Side-chain swaps in a minibinder modeled against a ribonuclease P protein

The starting design was a 91-residue minibinder that rested two helices against its target, the protein component of ribonuclease P from Chloroflexota. None of these binders was made or tested, and all structures and binding effects were computed.

Target sequence: MRGEQYLTKNKQYEAVYHNGNYQAGKELVFRILPNGLDFSRCGIVVSRNVGKAVVRNKVKRRVREILGKITLHPGFDIVVIARASAAEAKYSEIKKTAEDILLRAGLLAGEYEGSSSKTD

Starting binder sequence: NKRLTMKLKLKVKIENPGLEMSLDIEVEGETAEEAADKAEKEFKKFMKEFKKRVKKAKFDKKELKEVKKKYEKVVDDFDFRPALFGRQFND

A model of the two together, with the target as the first chain:
């Protein structure tokens, strides 16, 4: 399980809003709450300062794509908020911000990238 | 329809040595977008007053850094609130 499930209920969002750990970067803000499950769930919120609905939907899709390429540790409910600067940023800049935040928060599961068995 | 009006409570509190402000209001709209627009209008007025008071307070560099962190968190918290009312933001 790699965080492909989504937050779908208002109570889930409220729990993350009230109890989640706040981690902010230039383009993104993460709110992170342990959920006690063996998988993670994500929700994406786009700041109204990004623009109108069409623009916000484009930003949301880009953030979802970036997060879909990141391997997360299981057990967390996560809300990602795209700040207005996300509309102006390159894909690589947003991805780096997401990875830096997730690394600081201890959610980045990088051991699969470098965890090959030794040949002994 | 009017029976399904959206109410959005907006509570914002800034507790900083030398500057304390709060906003505790409820707005109502016929749609989630209308309620969010009203809440955003009130929030912008509150933040404009906050900036004005920061200038009057003449905070030093260290104090301004802490106030700026609170400003950013207040904005981020406000951006989060619309997700509690609209499913189109979390598909």
């Amino acid at each position: 399980m790699r965080g492909e499930q989504y937050l779908t209920k208002n109570k889930q969002y409220e729990a993350v809003y009230h109890n989640g750990n706040y981690q902010a970067g230039k383009e993104l803000v993460f709110r992170i709450l342990p959920n006690g499950l063996d998988f993670s769930r994500c929700g994406i919120v786009v700041s109204r300062n990004v623009g109108k609905a069409v623009v916000r939907n484009k930003v949301k899709r880009r953030v979802r794509e970036i997060l879909g390429k990141i391997t997360l540790h299981p057990g967390f409910d996560i809300v990602v908020i795209a700040r207005a600067s996300a509309a102006e940023a390159k894909y690589s800049e947003i991805k780096k911000t997401a990875e830096d935040i997730l690394l600081r928060a201890g959610l980045l599961a990088g051991e699969y990238e470098g965890s090959s068995s030794k040949t002994d | 329809n009017k029976r399904l009006t959206m109410k959005l409570k907006l509570k914002v509190k800034i507790e900083n040595p030398g500057l304390e402000m709060s906003l505790d209001i409820e707005v109502e709209g016929e749609t989630a977008e209308e309620a969010a627009d009203k809440a955003e209008k009130e929030f912008k007025k509150f933040m404009k007053e906050f900036k004005k008071r920061v200038k009057k307070a003449k905070f030093d560099k260290k104090e301004l850094k802490e106030v700026k962190k609170k400003y950013e968190k207040v904005v981020d918290d406000f951006d989060f609130r619309p997700a509690l009312f609209g499913r189109q933001f979390n598909d």

On the binder's first helix, Asp37 and Glu40 formed salt bridges with target Arg48. The second helix supplied most of the remaining interface. Its Asp76, Asp77 and Asp79 met target Arg83, Arg31 and Ser47, respectively, while its Phe80 lay among target Tyr13, Val16, Tyr17, Arg31, Val79 and Ile81. At the binder's tail, Asp91 paired with target Lys60 and Arg64. In each round, a script made swaps in the best design so far, called the parent, and the variant was compared with it.

In round 1, Asp76 to Asn's longer relative, Gln, sharply reduced predicted affinity. On the second helix, Asp76 had hydrogen-bonded to target Tyr22, touched Val29 and formed a salt bridge with Arg83. The variant could not be placed reliably on the target. Glutamine is both longer and uncharged, so either difference could have upset these interactions. The parent was kept.

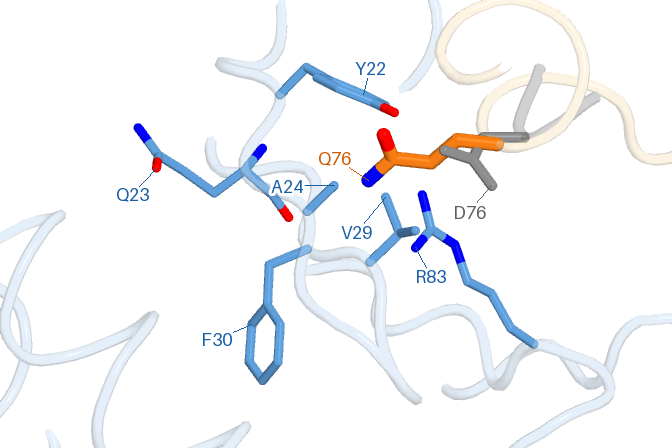
Asp76 to Gln, overlaid on the parent's pose near target Tyr22, Val29 and Arg83, with the old side chain gray, the new one orange and target residues blue. In every panel, a dashed line is a polar contact in that particular model; the text counts only contacts that most of the models share.

For Gln88 to Lys in round 2, modeling suggested much looser binding than the parent's. Gln88, late in the second helix, had hydrogen-bonded through its backbone to target Lys60, and the variant had no dependable binding position. Lysine has the same backbone groups, but its positive charge may have been unwelcome beside this basic stretch of the target. The swap was dropped.

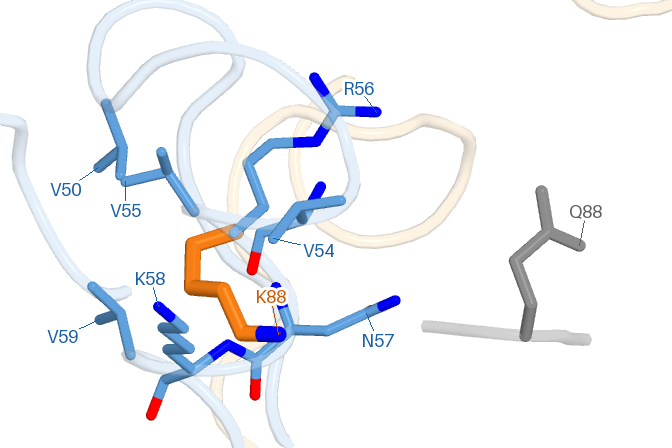
Gln88 to Lys, overlaid on the parent's pose near target Arg56, Asn57 and Lys58.

Round 3 combined Glu40 to Gln with Arg81 to Lys, making the predicted interaction far weaker than the parent's. Glu40 had paired with target Arg48, while Arg81 on the second helix had only grazed target Tyr17. One swap removed a negative charge and the other replaced a broad guanidinium group with a compact amine. The variant's placement was too uncertain to show which mattered, and neither was kept.

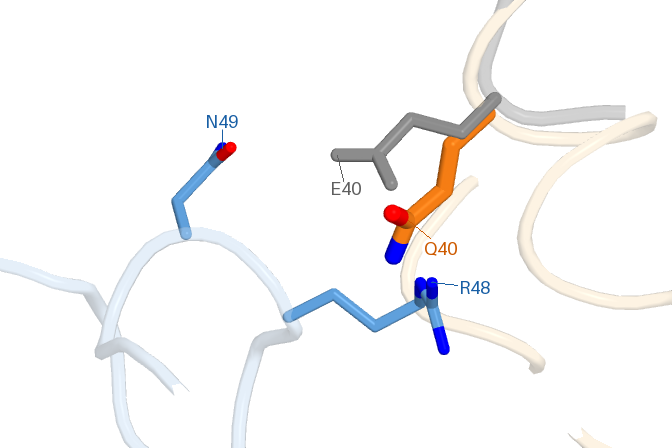
Glu40 to Gln, overlaid on the parent's pose beside target Arg48 and Asn49.

Round 4 turned to Phe50 to Tyr, which was predicted to hurt binding badly. Phe50, on the first helix, had made no lasting contact with the target, yet the variant had no reliable bound arrangement. The contacts did not explain this, although an added hydroxyl could have disturbed the binder's own packing. The parent stood.

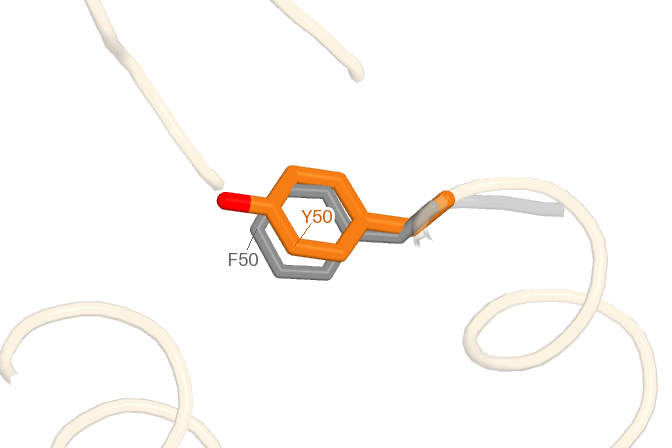
Phe50 to Tyr, overlaid on the parent's pose, with no target residue near enough to draw.

In round 5, Glu40 to Asn together with Pro82 to Val produced much tighter predicted binding. Asn40 gave up the salt bridge to target Arg48 and hydrogen-bonded to target Asn49 instead. Val82, on the second helix, settled against Arg48, which proline had only brushed. The binder also shifted: its Glu33 now paired with target Arg48 and Arg56, its Asp77 traded a salt bridge with target Arg31 for a hydrogen bond to Tyr17, and its Phe80 moved off Arg31.

Replacing proline restores a backbone hydrogen-bond donor and may have steadied the helix, though neither swap could be credited alone. A charge at position 40 was evidently dispensable in this arrangement. The variant became the parent.

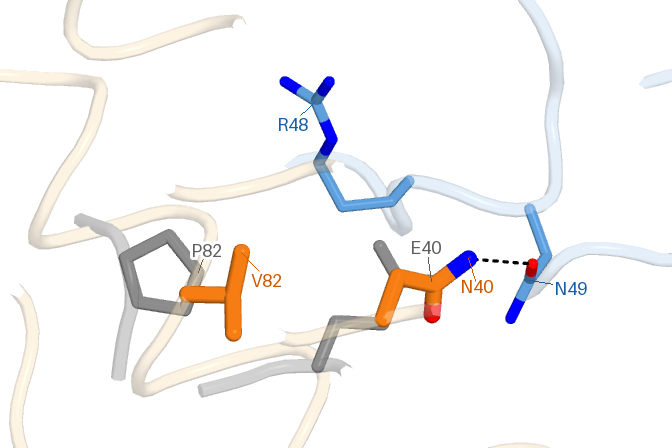
Glu40 to Asn and Pro82 to Val, with target Arg48 and Asn49.

Relative to this parent, Ala36 to Gln and Asp76 to Tyr in round 6 made a much poorer predicted binder. Gln36 on the first helix touched target Arg48, as alanine had. Tyr76 lost the aspartate's contacts with target Tyr22, Val29 and Arg83 and merely skimmed Tyr17. Binder Asn40 also lost its bond to target Asn49. A bulky neutral ring in place of a small acid seemed the likelier cause, consistent with round 1, but it was not isolated. Both swaps were discarded.

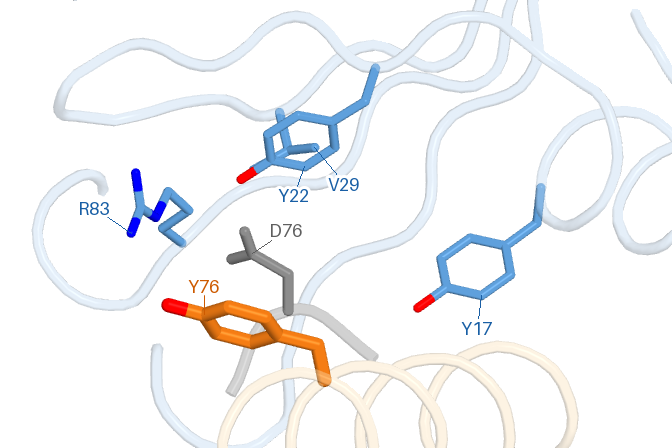
Asp76 to Tyr among target Tyr17, Tyr22, Val29 and Arg83.

In round 7, Asp79 to Glu strongly lowered predicted affinity. The longer acid on the second helix kept its hydrogen bond to target Ser47 and added another to Asn49, while binder Asn40 lost its own bond to Asn49. Binder Asp77 switched from target Tyr17 back to Arg31. The glutamate may have competed with Asn40, although these exchanges did not clearly account for so large a loss. Asp79 was retained.

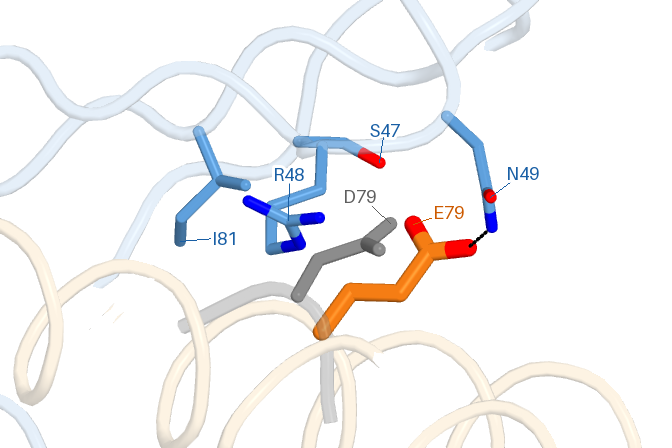
Asp79 to Glu beside target Ser47, Arg48 and Asn49.

For Phe80 to Ser with Arg87 to Lys in round 8, the modeled complex suggested greatly loosened binding. Phe80 had covered target Tyr13, Tyr17, Val79 and Ile81, whereas serine reached only Tyr17. Farther along the second helix, Arg87 had hydrogen-bonded to target Asn10 and the backbone of Thr8. Lysine lost those bonds, stayed against Tyr13 and brought its charge near target Lys60. Uncovering a hydrophobic patch and losing the arginine's bonds could each have been costly. The parent was unchanged.

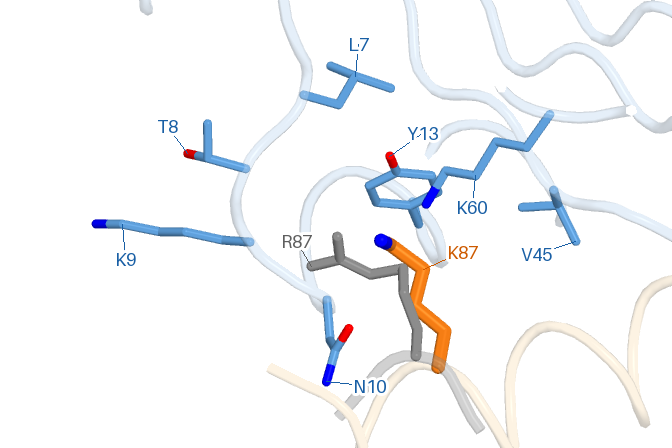
Arg87 to Lys near target Thr8, Asn10, Tyr13 and Lys60.

Round 9 paired Phe80 to Ile with Val82 to Leu, leaving the predicted interaction about as strong as the parent's. Ile80 no longer reached target Tyr13 but still met Tyr17, Val79 and Ile81, and Leu82 lay against target Arg48 as valine had. Binder Arg81 gained a hydrogen bond to Tyr17 as binder Asp77 lost its own. The patch apparently accepted a branched hydrocarbon in place of an aromatic ring. With no clear gain, the swaps were not carried forward.

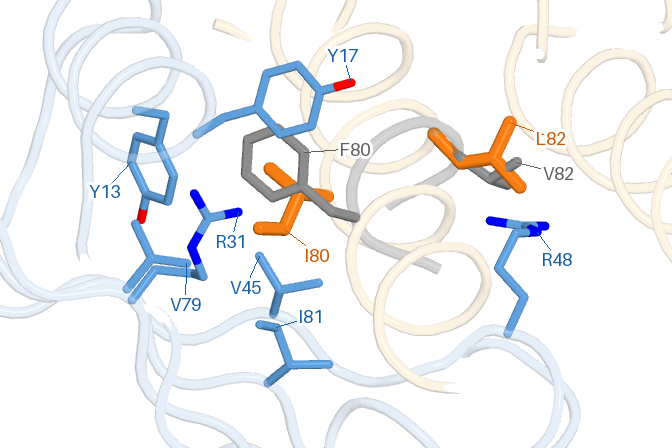
Phe80 to Ile and Val82 to Leu, with target Tyr13, Tyr17, Arg48, Val79 and Ile81.

Round 10 brought Phe80 to Leu and Leu84 to Ile, which were predicted to help binding. Leu80 contacted target Tyr17 and Ile81, giving up Tyr13 and Val79. One helical turn away, Ile84 kept leucine's contacts with target Tyr13 and Glu14 but exchanged Asn10 for Tyr17. Binder Asp76 regained its packing against target Tyr22, and binder Asp77 paired with target Arg31, while hydrogen bonds from Asp77 to Tyr17 and from binder Arg87 to target Asn10 disappeared. The two aliphatic side chains may have fitted around Tyr17 better as a pair, but their separate contributions were unknown. This variant became the parent.

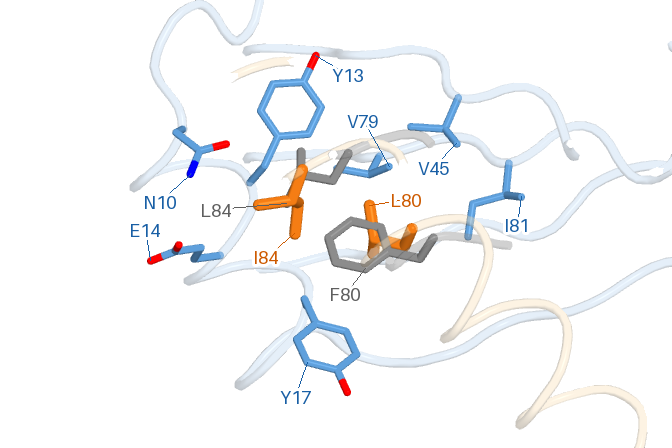
Phe80 to Leu and Leu84 to Ile, with target Tyr13, Glu14, Tyr17 and Ile81.

In round 11, Asp37 to Glu with Asp79 to Gln produced predicted binding roughly equivalent to the parent's. Glu37 preserved the salt bridge to target Arg48. Gln79 lost the hydrogen bond to target Ser47 but still touched it and still bonded to the backbone of Arg48. Glutamine is about as long as glutamate, so length alone was an unlikely explanation for round 7, although the parent and the accompanying swap differed here. Neither swap was adopted.

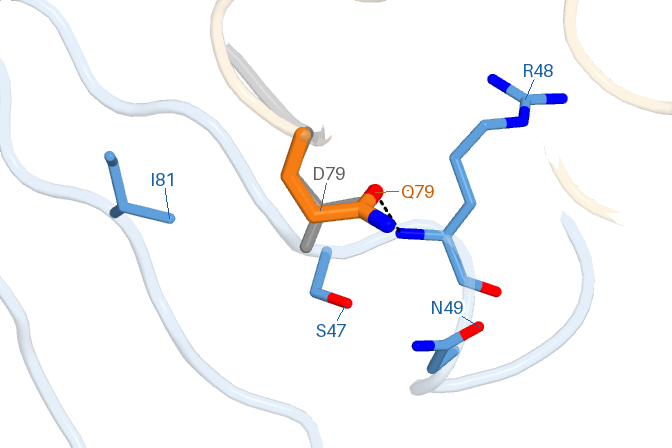
Asp79 to Gln beside target Ser47, Arg48 and Asn49.

Relative to the parent, Leu80 to Asn and Arg87 to Lys in round 12 made a far poorer predicted binder. Leu80 had lain against target Tyr17 and Ile81, and Arg87 against target Tyr13, but no trustworthy complex emerged for the variant. Asparagine is close to leucine in size yet polar, which plausibly suited the hydrophobic patch poorly. However, both polar swaps at position 80 had come with Lys87, so the two effects could not be separated. The parent was kept.

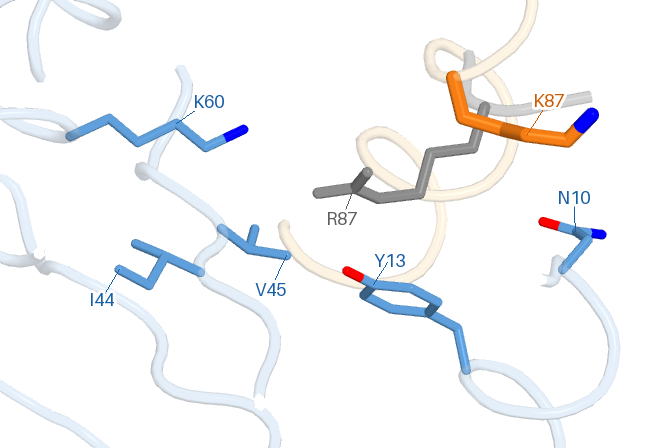
Arg87 to Lys, overlaid on the parent's pose near target Asn10, Tyr13 and Lys60.

In round 13, Glu15 to Lys left predicted affinity essentially unaltered. This position on the binder's first strand made no persistent target contact with either side chain, which probably explained why a charge reversal was tolerated. Glu15 stayed.

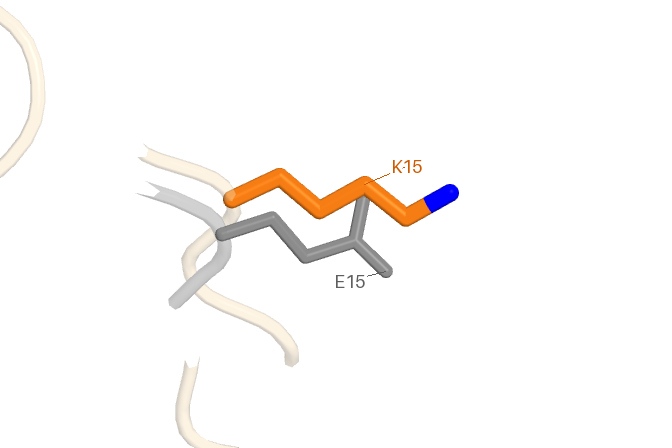
Glu15 to Lys, with no target residue within drawing range.

For Asn40 to His in round 14, the modeled complex suggested tighter binding. In this parent, Asn40 rested against target Arg48 but no longer bonded to Asn49. Histidine did both, while binder Ala36 lost contact with Arg48. An imidazole ring offers a flat face for an arginine and nitrogens for hydrogen bonding, which may have let it serve both target residues at once. Because the swap came alone, the gain could be assigned to it, and the variant became the parent.

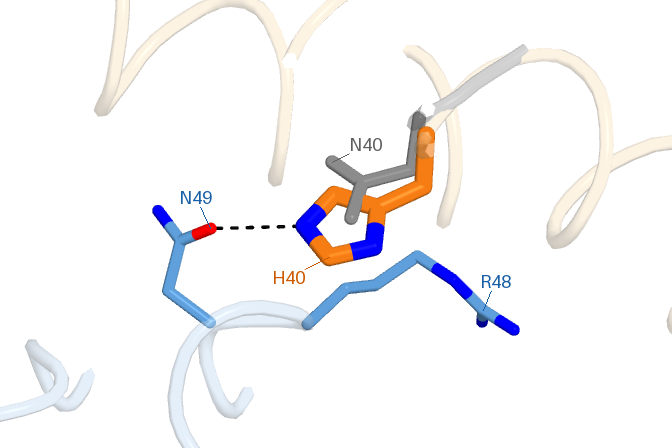
Asn40 to His beside target Arg48 and Asn49.

In round 15, Val67 to Ala made the predicted interaction neither clearly stronger nor weaker than the parent's. Neither residue at this second-helix position held a contact with the target. Small changes elsewhere, including binder Met47 leaving target Asn49, had little apparent net effect. Val67 was retained.

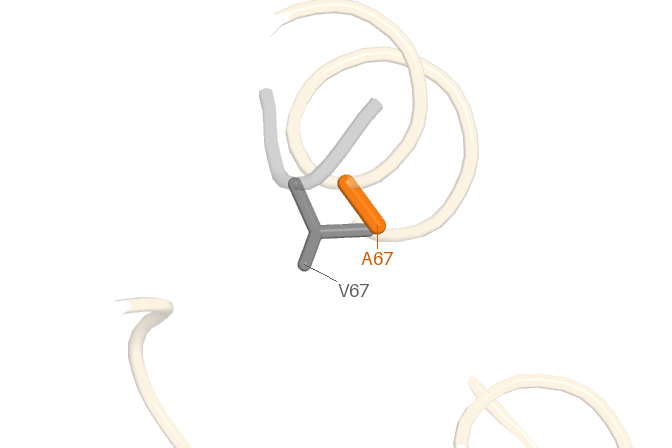
Val67 to Ala, with no target residue close enough to show.

Round 16 concerned Gly86 to Val, which was not predicted to change binding appreciably. Glycine, late in the second helix, had no steady partner on the target, and valine only just reached target Arg48. There seemed to be room for a side chain but little to gain from this one, so the parent stood.

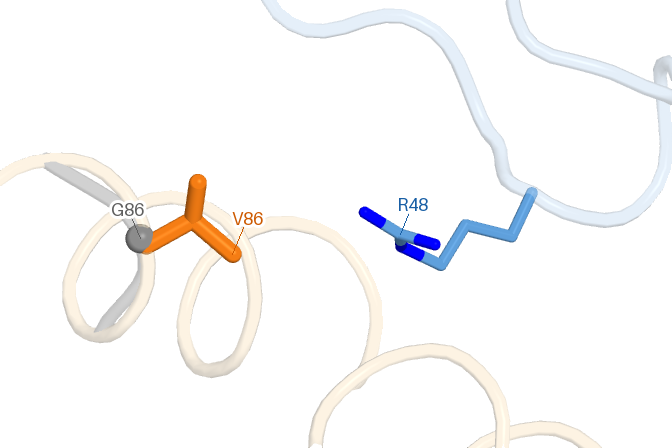
Gly86 to Val near target Arg48.

In round 17, Asp76 to Glu produced much looser predicted binding than the parent's. Glutamate kept the salt bridge with target Arg83 and the contact with Val29, and it reached Ile81. It lost both the hydrogen bond and the packing with target Tyr22, however, and binder Leu80 came away from Ile81. Charge was therefore not sufficient. Taken with the glutamine and tyrosine variants, this suggested that the site depended on aspartate's short reach. The swap was rejected.

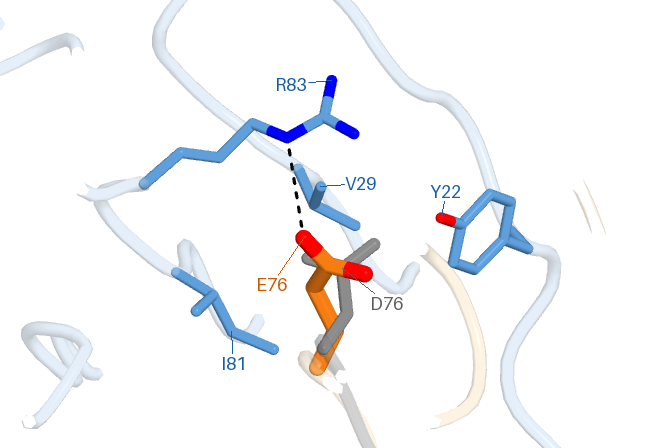
Asp76 to Glu among target Tyr22, Val29, Ile81 and Arg83.

Relative to the parent, Lys73 to Asp and Ala83 to Ile in round 18 made a much poorer predicted binder. On the second helix, Lys73 had leaned on target Tyr22 with its charge near Arg31. Aspartate removed that like-charge pairing and hydrogen-bonded to Tyr22, while Ile83 touched target Val45 as alanine had. Elsewhere, binder Glu72 lost its salt bridge to target Arg83, and binder Met47 left target Asn49. Isoleucine may have been too bulky, or the lysine's packing may have mattered, but the contacts did not settle the cause. Neither swap was kept.

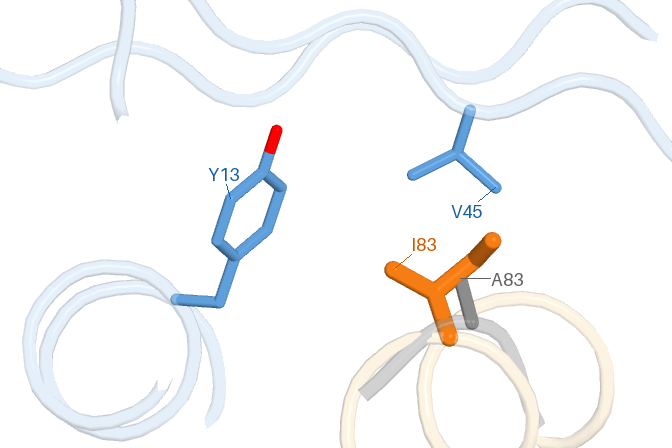
Ala83 to Ile beside target Tyr13 and Val45.

The best design overall was the round 14 variant, carrying His40, Leu80, Val82 and Ile84. It was predicted to bind far better than the starting design, and its interface was modeled with confidence.

Final binder sequence: NKRLTMKLKLKVKIENPGLEMSLDIEVEGETAEEAADKAHKEFKKFMKEFKKRVKKAKFDKKELKEVKKKYEKVVDDFDLRVAIFGRQFND

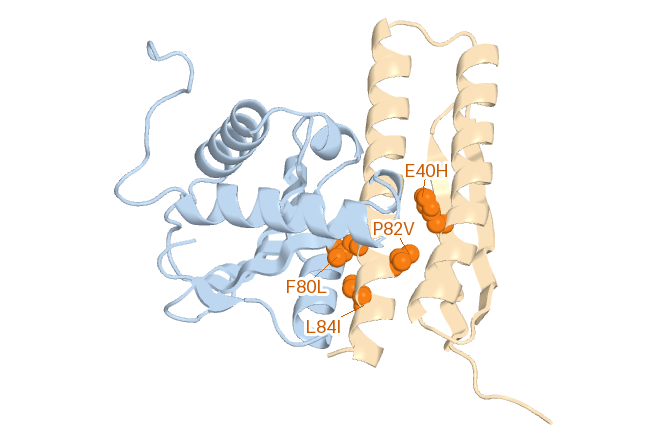
The whole final complex, with the target pale blue, the binder pale orange and side chains that differ from the start shown as orange spheres.

The predictions favored a binder that offered hydrophobic side chains to the target's Tyr13, Tyr17 and Ile81 patch and acids to the surrounding arginines. Binder Leu80 and Ile84 covered the patch, flanked by Arg81 at target Tyr17, Arg87 at target Thr8 and Tyr13, and a small Ala83 at target Val45. Position 76 called specifically for aspartate, joining target Tyr22 and Arg83. Binder Glu33 and Asp37 paired with target Arg48, Glu72 with Arg83, and Asp77 with Arg31. Along the target's Ser47 to Asn49 stretch, the models favored histidine at binder position 40, aspartate or possibly glutamine at 79, and valine or leucine at 82.

The predictions argued against longer side chains at binder position 76, glutamate at 79, lysine at 88 and tyrosine at 50, although 88 and 50 were varied only in the starting design. Polar residues at 80, lysine at 81 or 87, aspartate at 73 and isoleucine at 83 also warranted caution, though each appeared only alongside another swap. The swaps at 15, 67 and 86, which made little or no target contact, offered no predicted benefit.